Fitting a minibinder to adenylate kinase

A methionine, with its flexible, sulfur-bearing side chain, stands out among the arginines and aspartates at this site on adenylate kinase. The enzyme comes from a bacterium of the Terrabacteria group, and the binder is a 68-residue miniprotein.

Target sequence: MTKNLILLGLPGAGKGTQAEKIIADYPMVHISTGDIFRANMKEETELGQKAKAFMDAGNLVPDEITNAMVADRLAQSDVVENGFMLDGYPRNEEQAKFLDQFLADRNDKVSATLYFQVPDQVLVDRLMNRGRADDTKDVIAHRLEVNKKANLPLVDYYENHGVLHTIDGNGELDRIYSDVKTVLDALD

Starting binder: EEEMSPKEKLEALEEQRKYYIYILKNGLVDEKLSPEEYDEIFDYLYFLYLAIKALEKEIKEEEEEEEQ

Structure prediction before any mutation:
């Protein structure tokens, strides 16, 4: 039985580490928006060329382009056969609605959204340790505040749809992963 | 000093944005970035863009209030 997962969490919340553990134990295809954009740009697809133009101008890629790239990737046989684990998408409610409609049209759905929750101070400390030398505490704190506000509607969206699972991301990696496994194994 | 003004924060974020856009453009052409490096930079740019827009809005609102 295939599972369709979404990973949510602020920067520094540990999503990447947990994603690596999940793909070692489960068949879902790990899909990041970065990989999708890079592949489309390298292959010089129509969507990749459009996205590159926005990036060259220093702008966000419009949702229509991002949604189309994700839809193309999710339609591929490896994903259809094994399910997906999306990282970095959706990033807003409009993208979440597009994804739900895309899946519904294919008689599919999001199985679970894993929301990795970490106290603000822990996130700041982690990002300070992994940030650039010019990444000051004030810049990191501002970035986290803006991203937290941007993520709230998305978290509410998935909670209202009954698929949100909050994971305590503060603590030992093995305990966090044990909590993740508990959620994933219950989806059967 | 530990506190930065909104304009100082904006300048720092714009410098970071320009740097990472440069790396992505050159990495795409020269294939010098690993797949993981692409993912990290792309995610960072997304959040960096949001932070920049929030600061630009704050600064614009302050300037409009001063003109009123």
């Amino acid at each position: 039985m295939t599972k369709n997962l979404i990973l949510l969490g602020l920067p520094g919340a540990g999503k990447g580490t947990q994603a690596e553990k999940i793909i070692a134990d489960y068949p879902m295809v790990h899909i990041s928006t970065g990989d999708i954009f890079r592949a489309n740009m390298k292959e010089e697809t129509e969507l990749g060329q459009k996205a590159k133009a926005f990036m060259d101008a220093g702008n966000l890629v419009p949702d229509e382009i991002t949604n189309a790239m994700v839809a193309d990737r999710l339609a591929q046989s490896d994903v259809v056969e094994n399910g997906f684990m999306l990282d970095g998408y959706p990033r807003n409610e409009e993208q979440a609605k597009f994804l739900d409609q895309f899946l519904a049209d294919r008689n599919d759905k999001v199985s679970a959204t894993l929301y990795f929750q970490v106290p603000d101070q822990v996130l700041v400390d982690r990002l300070m340790n992994r940030g650039r030398a010019d990444d000051t505490k004030d810049v990191i704190a501002h970035r986290l505040e803006v991203n937290k506000k941007a993520n709230l509607p998305l978290v509410d969206y998935y909670e209202n749809h009954g698929v949100l699972h909050t994971i305590d991301g503060n603590g030992e990696l093995d305990r966090i992963y044990s909590d993740v496994k508990t959620v994933l194994d219950a989806l059967d | 000093e530990e506190e930065m003004s909104p304009k100082e924060k904006l300048e720092a974020l714009e410098e970071q944005r320009k740097y990472y856009i440069y790396i992505l453009k050159n990495g795409l052409v020269d294939e010098k970035l690993s797949p993981e490096e692409y993912d990290e930079i792309f995610d960072y740019l997304y959040f960096l863009y949001l932070a920049i827009k929030a600061l630009e809005k704050e600064i614009k609102e302050e300037e409009e209030e001063e003109e009123q």

All complexes here are modeled, and all binding outcomes are predictions, not measurements. Each step changes the binder and compares it with the reference, the best design so far. The first reference is the starting binder, which has no reliable docked position.

Does p.Phe42Trp lose affinity for the target? No, predicted affinity is preserved. The larger ring, on the binder's second helix, rests against target Gly34, Phe37 and Met55. This nonpolar contact brings no clear gain, and the reference stays.

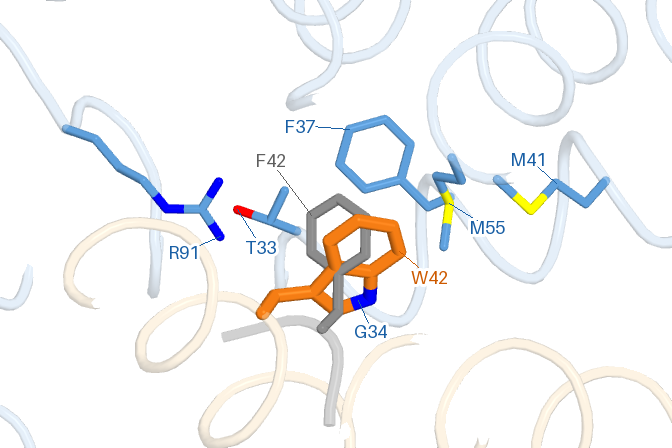
The p.Phe42Trp change near target Gly34, Phe37 and Met55, with the old side chain gray, the new one orange and target residues blue. These views use one predicted model apiece and draw its polar contacts as dashes; the text counts only contacts that most of the models share.

Does p.Ala12Glu/p.Tyr44His bind better or worse? Neither, it is predicted to be about the same. With an acid added to the first helix and a smaller ring on the second, the binder still finds no dependable pose. Both changes are dropped.

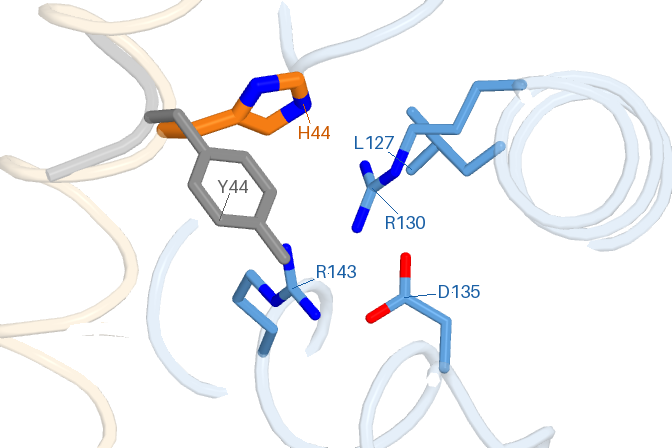
The p.Tyr44His change near target Arg130, Asp135 and Arg143.

Is p.Glu2Lys/p.Ser5Ile a poorer binder than the reference? No, it is modeled as equivalent. Reversing a charge and adding a nonpolar branch in the binder's opening loop leaves docking unresolved, and neither is kept.

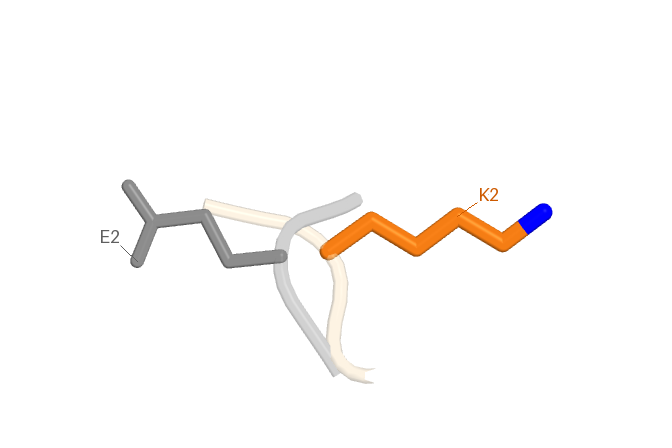
The p.Glu2Lys change, with the old binder overlaid on the new pose and no target residue close enough to draw.

Might p.Tyr20Arg/p.Leu24Ile weaken the binder's hold? No, the predicted hold is unaffected. The first helix gains a positive charge and a differently branched side chain, but placement remains too uncertain to assign contacts. The reference stands.

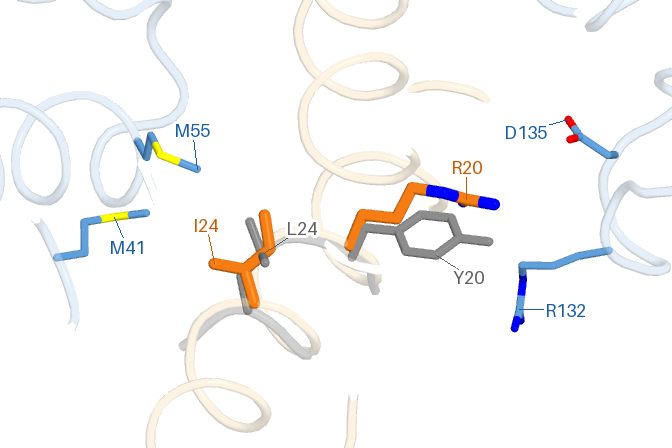
The p.Tyr20Arg/p.Leu24Ile changes near target Met41, Met55, Arg132 and Asp135.

What does p.Tyr20Gln mean for binding? Computed binding is essentially unaltered. The amide replacing this first-helix ring finds no lasting partner on the target and is not retained.

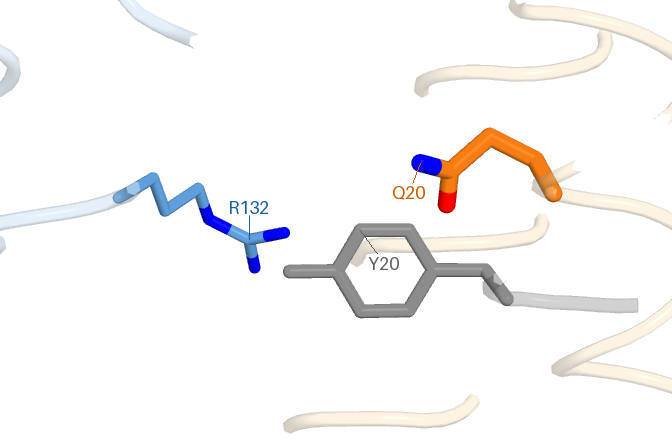
The p.Tyr20Gln change near target Arg132.

Does p.Leu55Gln cost affinity? No, affinity is expected to hold. The polar replacement, late in the second helix, only grazes target His142, so the binder keeps its leucine.

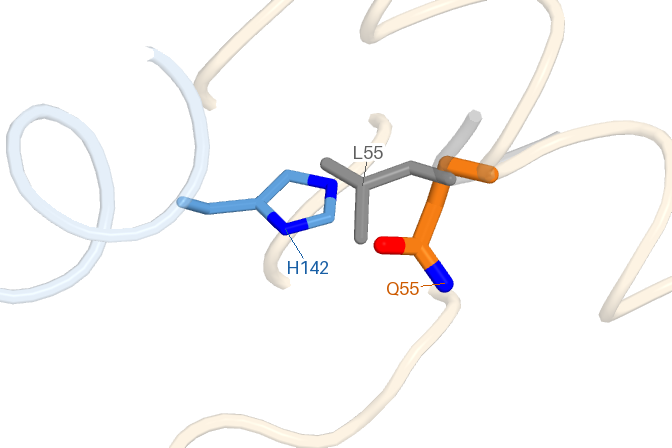
The p.Leu55Gln change near target His142.

Is binding better or worse with p.Lys25Gln/p.Asp39Ser? Better, as modeled. Where docking was uncertain, Gln25 on the first helix now hydrogen-bonds to target Asp56, and Ser39 on the second to target Ser32. Removing an acid near target Asp35 may also ease repulsion. Neither change can take the credit alone, and the pair becomes the reference.

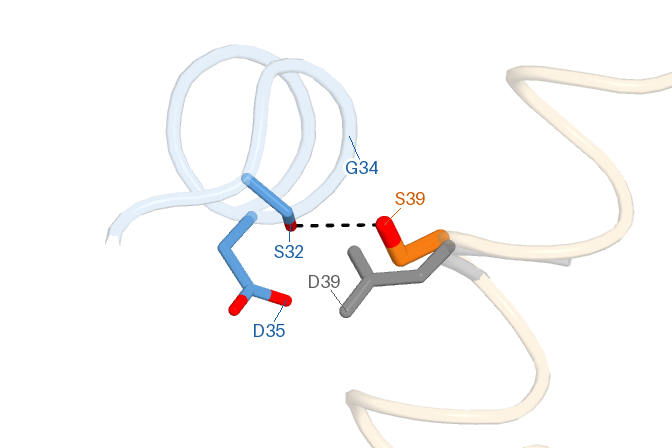
The p.Asp39Ser change near target Ser32, Gly34 and Asp35.

Does p.Phe42Ile/p.Ala54Gly make a poorer binder? Yes, a poorer one is predicted. Ile42 keeps the ring's contacts with target Gly34, Phe37 and Met55 but loses Thr33. Gly54, on the same helix, gives up target Val146, which binder Ala51 picks up while losing its backbone hydrogen bond to target His142. Thinner packing or a helix loosened by glycine could be responsible. Both changes are discarded.

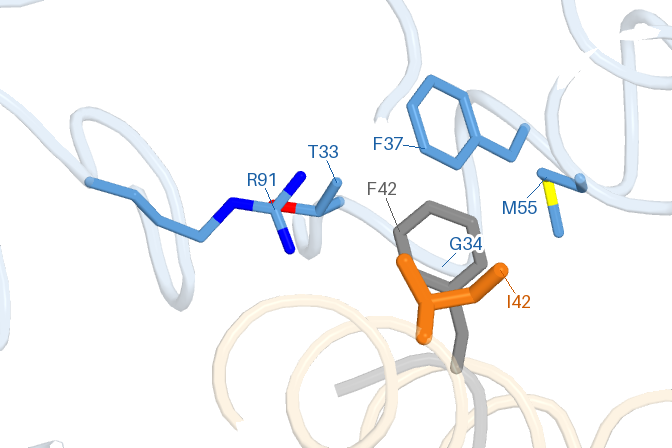
The p.Phe42Ile change near target Thr33, Gly34, Phe37 and Met55.

Would p.Ile21Ala/p.Leu33Met reduce the hold on the target? No, the computed hold is much the same. First-helix Ile21 only brushes target Met55, Asp56 and Gly58, so alanine forfeits little. Met33, in the connecting loop, makes a backbone hydrogen bond to target Arg38, while binder Glu31 loses its salt bridge to target Lys42. The trades seem to cancel, and the reference stays.

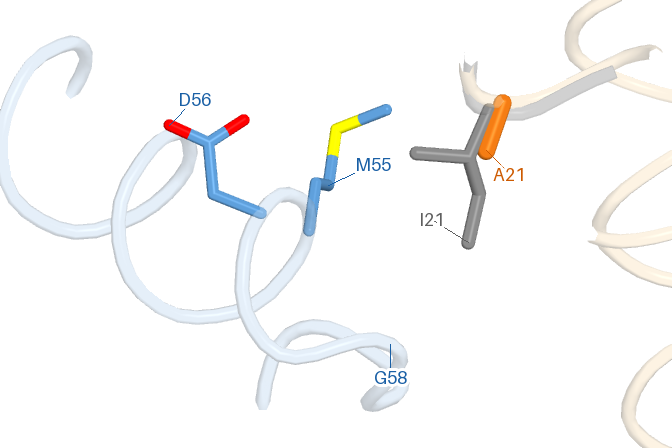
The p.Ile21Ala change near target Met55, Asp56 and Gly58.

What is the binding consequence of p.Tyr44Met? Predicted binding is unaltered. Methionine lies against target Arg143 as tyrosine does, but cannot make its hydrogen bonds to Asp135 and Arg143. Those bonds appear dispensable, or are offset by binder Leu13 reaching Arg143. Tyrosine remains.

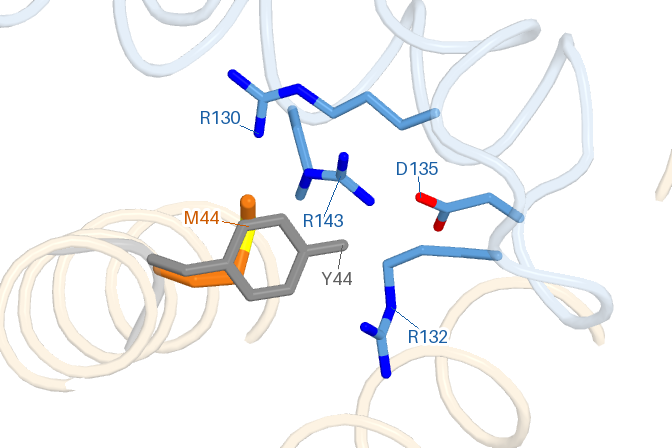
The p.Tyr44Met change near target Asp135 and Arg143.

Does p.Tyr20Phe/p.Ala54Leu lose affinity? Yes, predicted affinity is lost. Phe20 still leans on target Arg132 but lacks the hydroxyl that hydrogen-bonds to it. Leu54 only skims target His142 and Val146, whereas alanine sits against Val146, suggesting that extra bulk fits badly. Either change could be the cause, and neither is kept.

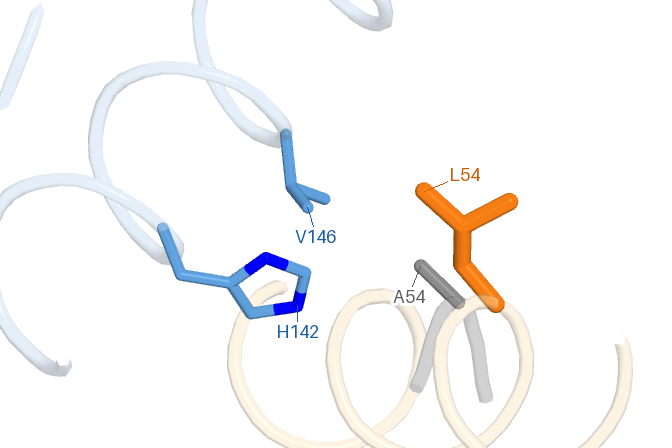
The p.Ala54Leu change near target His142 and Val146.

Does p.Phe47Asp bind better or worse than the reference? Better, with binding predicted to improve. This second-helix ring lies against target Pro11 and Asn147. Aspartate instead forms a salt bridge with target Arg143 and a hydrogen bond with Asn147. A small polar group seems to suit these surroundings, even though binder Gln16 and Tyr44 each lose a hydrogen bond. This is the new reference.

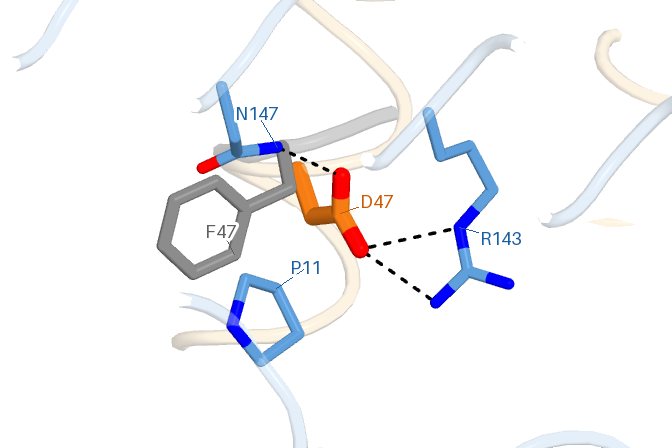
The p.Phe47Asp change near target Pro11, Arg143 and Asn147.

Is p.Tyr49Ile a poorer binder? No, it is modeled as a better one. From the second helix, isoleucine keeps tyrosine's contacts with target Asn59 and Leu60 and adds Gly58, probably because a compact branched group nestles closer to this loop. The gain comes despite binder Asp47 losing its salt bridge to target Arg143. Ile49 is carried forward.

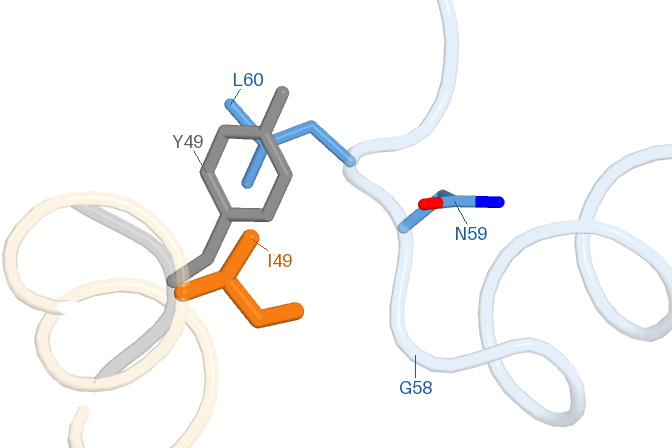
The p.Tyr49Ile change near target Gly58, Asn59 and Leu60.

Could p.Phe42Tyr/p.Asp47Thr loosen the hold? No, the expected hold is unaffected. Tyr42 covers the same target residues as phenylalanine. Thr47 touches target Pro11 and hydrogen-bonds to Arg143 and, through the backbone, to Asn147, which suggests that position 47 can do without a charge. The reference is unchanged.

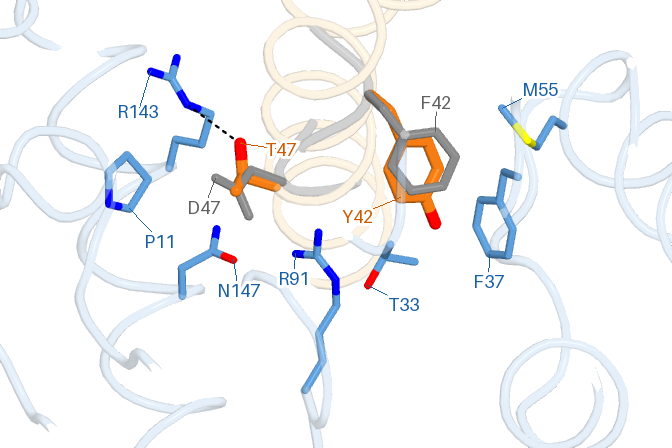
The p.Phe42Tyr/p.Asp47Thr changes near target Pro11, Phe37, Met55, Arg143 and Asn147.

How does p.Tyr46His affect binding? Modeled binding is about the same. Both rings reach from the second helix to target Leu60 and Arg91. Histidine adds a hydrogen bond to Arg91 without evident benefit, so tyrosine stays.

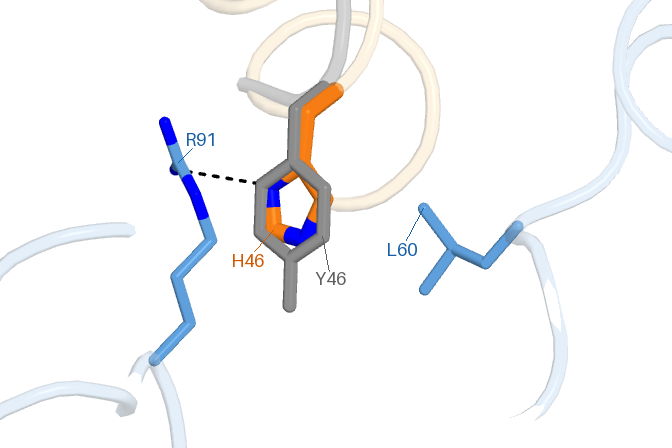
The p.Tyr46His change near target Leu60 and Arg91.

Does p.Tyr38Phe/p.Phe42Trp give up affinity? No, it gains predicted affinity. Phe38, early in the second helix, keeps tyrosine's contact with target Arg38. Trp42 leaves target Thr33 but extends beyond Gly34, Phe37 and Met55 to Met41 and Val61. Binder Leu24 also meets target Met55, and binder Asp47 forms a salt bridge with target Arg91. Fuller nonpolar coverage plausibly helps, but tryptophan alone made no difference in the starting binder, so the gain may depend on Phe38 or on earlier changes. Both enter the reference.

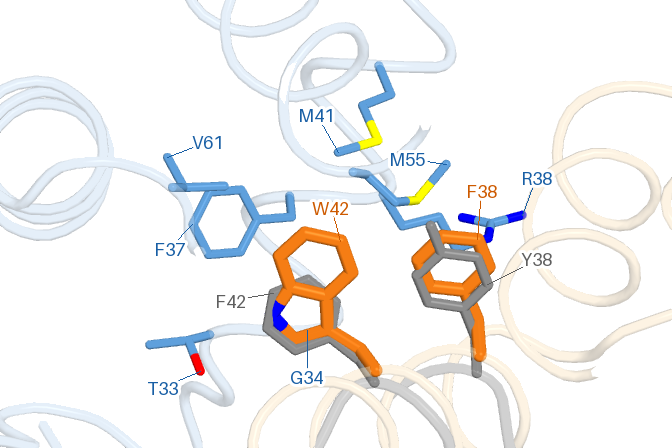
The p.Tyr38Phe/p.Phe42Trp changes near target Phe37, Arg38, Met41, Met55 and Val61.

Is p.Leu48Val better or worse at binding? Neither, according to the prediction. Valine, on the second helix, settles against target Arg143, which leucine hardly reaches. Binder Glu40 gains a salt bridge to target Arg130, but binder Tyr44 loses contact with target Arg132 and its hydrogen bond to Asp135. The exchange looks even, and leucine stays.

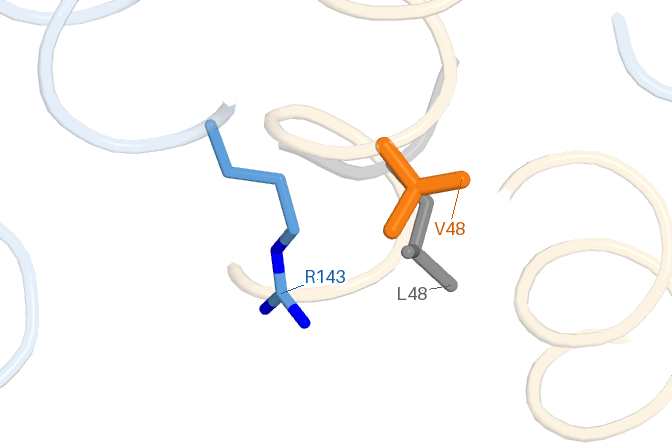
The p.Leu48Val change near target Arg143.

Is p.Tyr46His/p.Glu58Lys a poorer binder than the reference? No, it is computed to be equivalent. His46 again adds a hydrogen bond to target Arg91 while touching Leu60. Position 58, farther along the helix, makes no lasting target contact with either charge. Neither change is adopted.

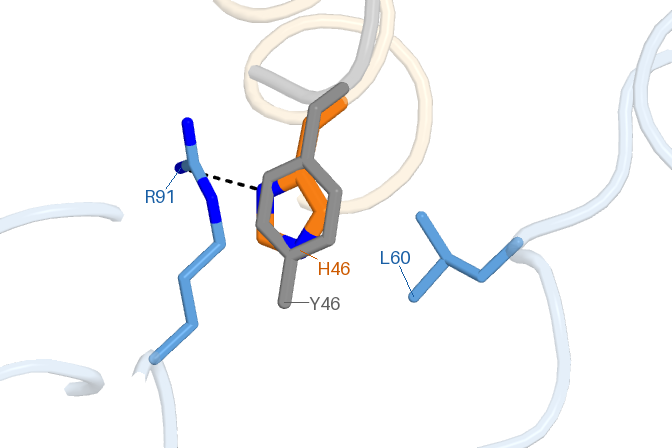
The p.Tyr46His change near target Leu60 and Arg91.

The best design carries p.Lys25Gln/p.Tyr38Phe/p.Asp39Ser/p.Phe42Trp/p.Phe47Asp/p.Tyr49Ile. It is predicted to bind far better than the starting binder, with a confidently modeled interface.

Final binder: EEEMSPKEKLEALEEQRKYYIYILQNGLVDEKLSPEEFSEIWDYLYDLILAIKALEKEIKEEEEEEEQ

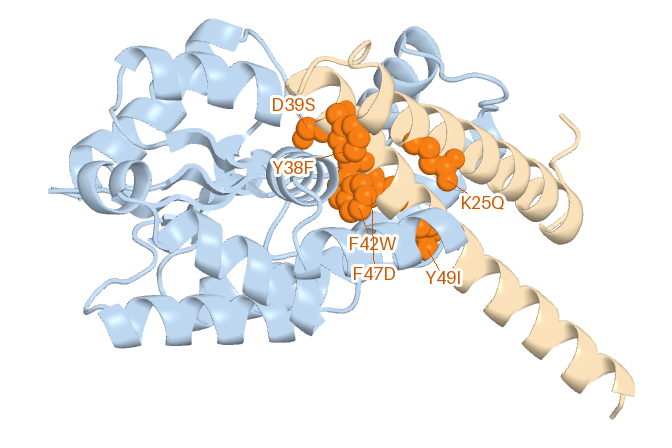
The whole final complex, with the target pale blue, the binder pale orange and side chains that differ from the start as orange spheres.

The predictions favor a second helix that matches both the nonpolar and the polar parts of this site. They favor a large aromatic at binder position 42, over target Phe37, Met41, Met55 and Val61, with tryptophan alongside Phe38 doing best. Position 49 suits a branched nonpolar side chain against the target loop from Gly58 to Leu60. Position 47 suits a small polar one, ideally aspartate among those tried, near target Arg91, Arg143 and Asn147. Neutral hydrogen-bonding groups at binder positions 25 and 39, facing target Asp56 and Ser32, are favored as a pair. Positions 44, 46 and 48 tolerate substitution, and an added hydrogen bond need not improve predicted binding.

The models argue against bulky rings at binder positions 47 and 49. They also favor keeping Ala54 beside target Val146, Tyr20 and a ring at position 42, although the evidence for these comes from paired changes whose effects cannot be separated.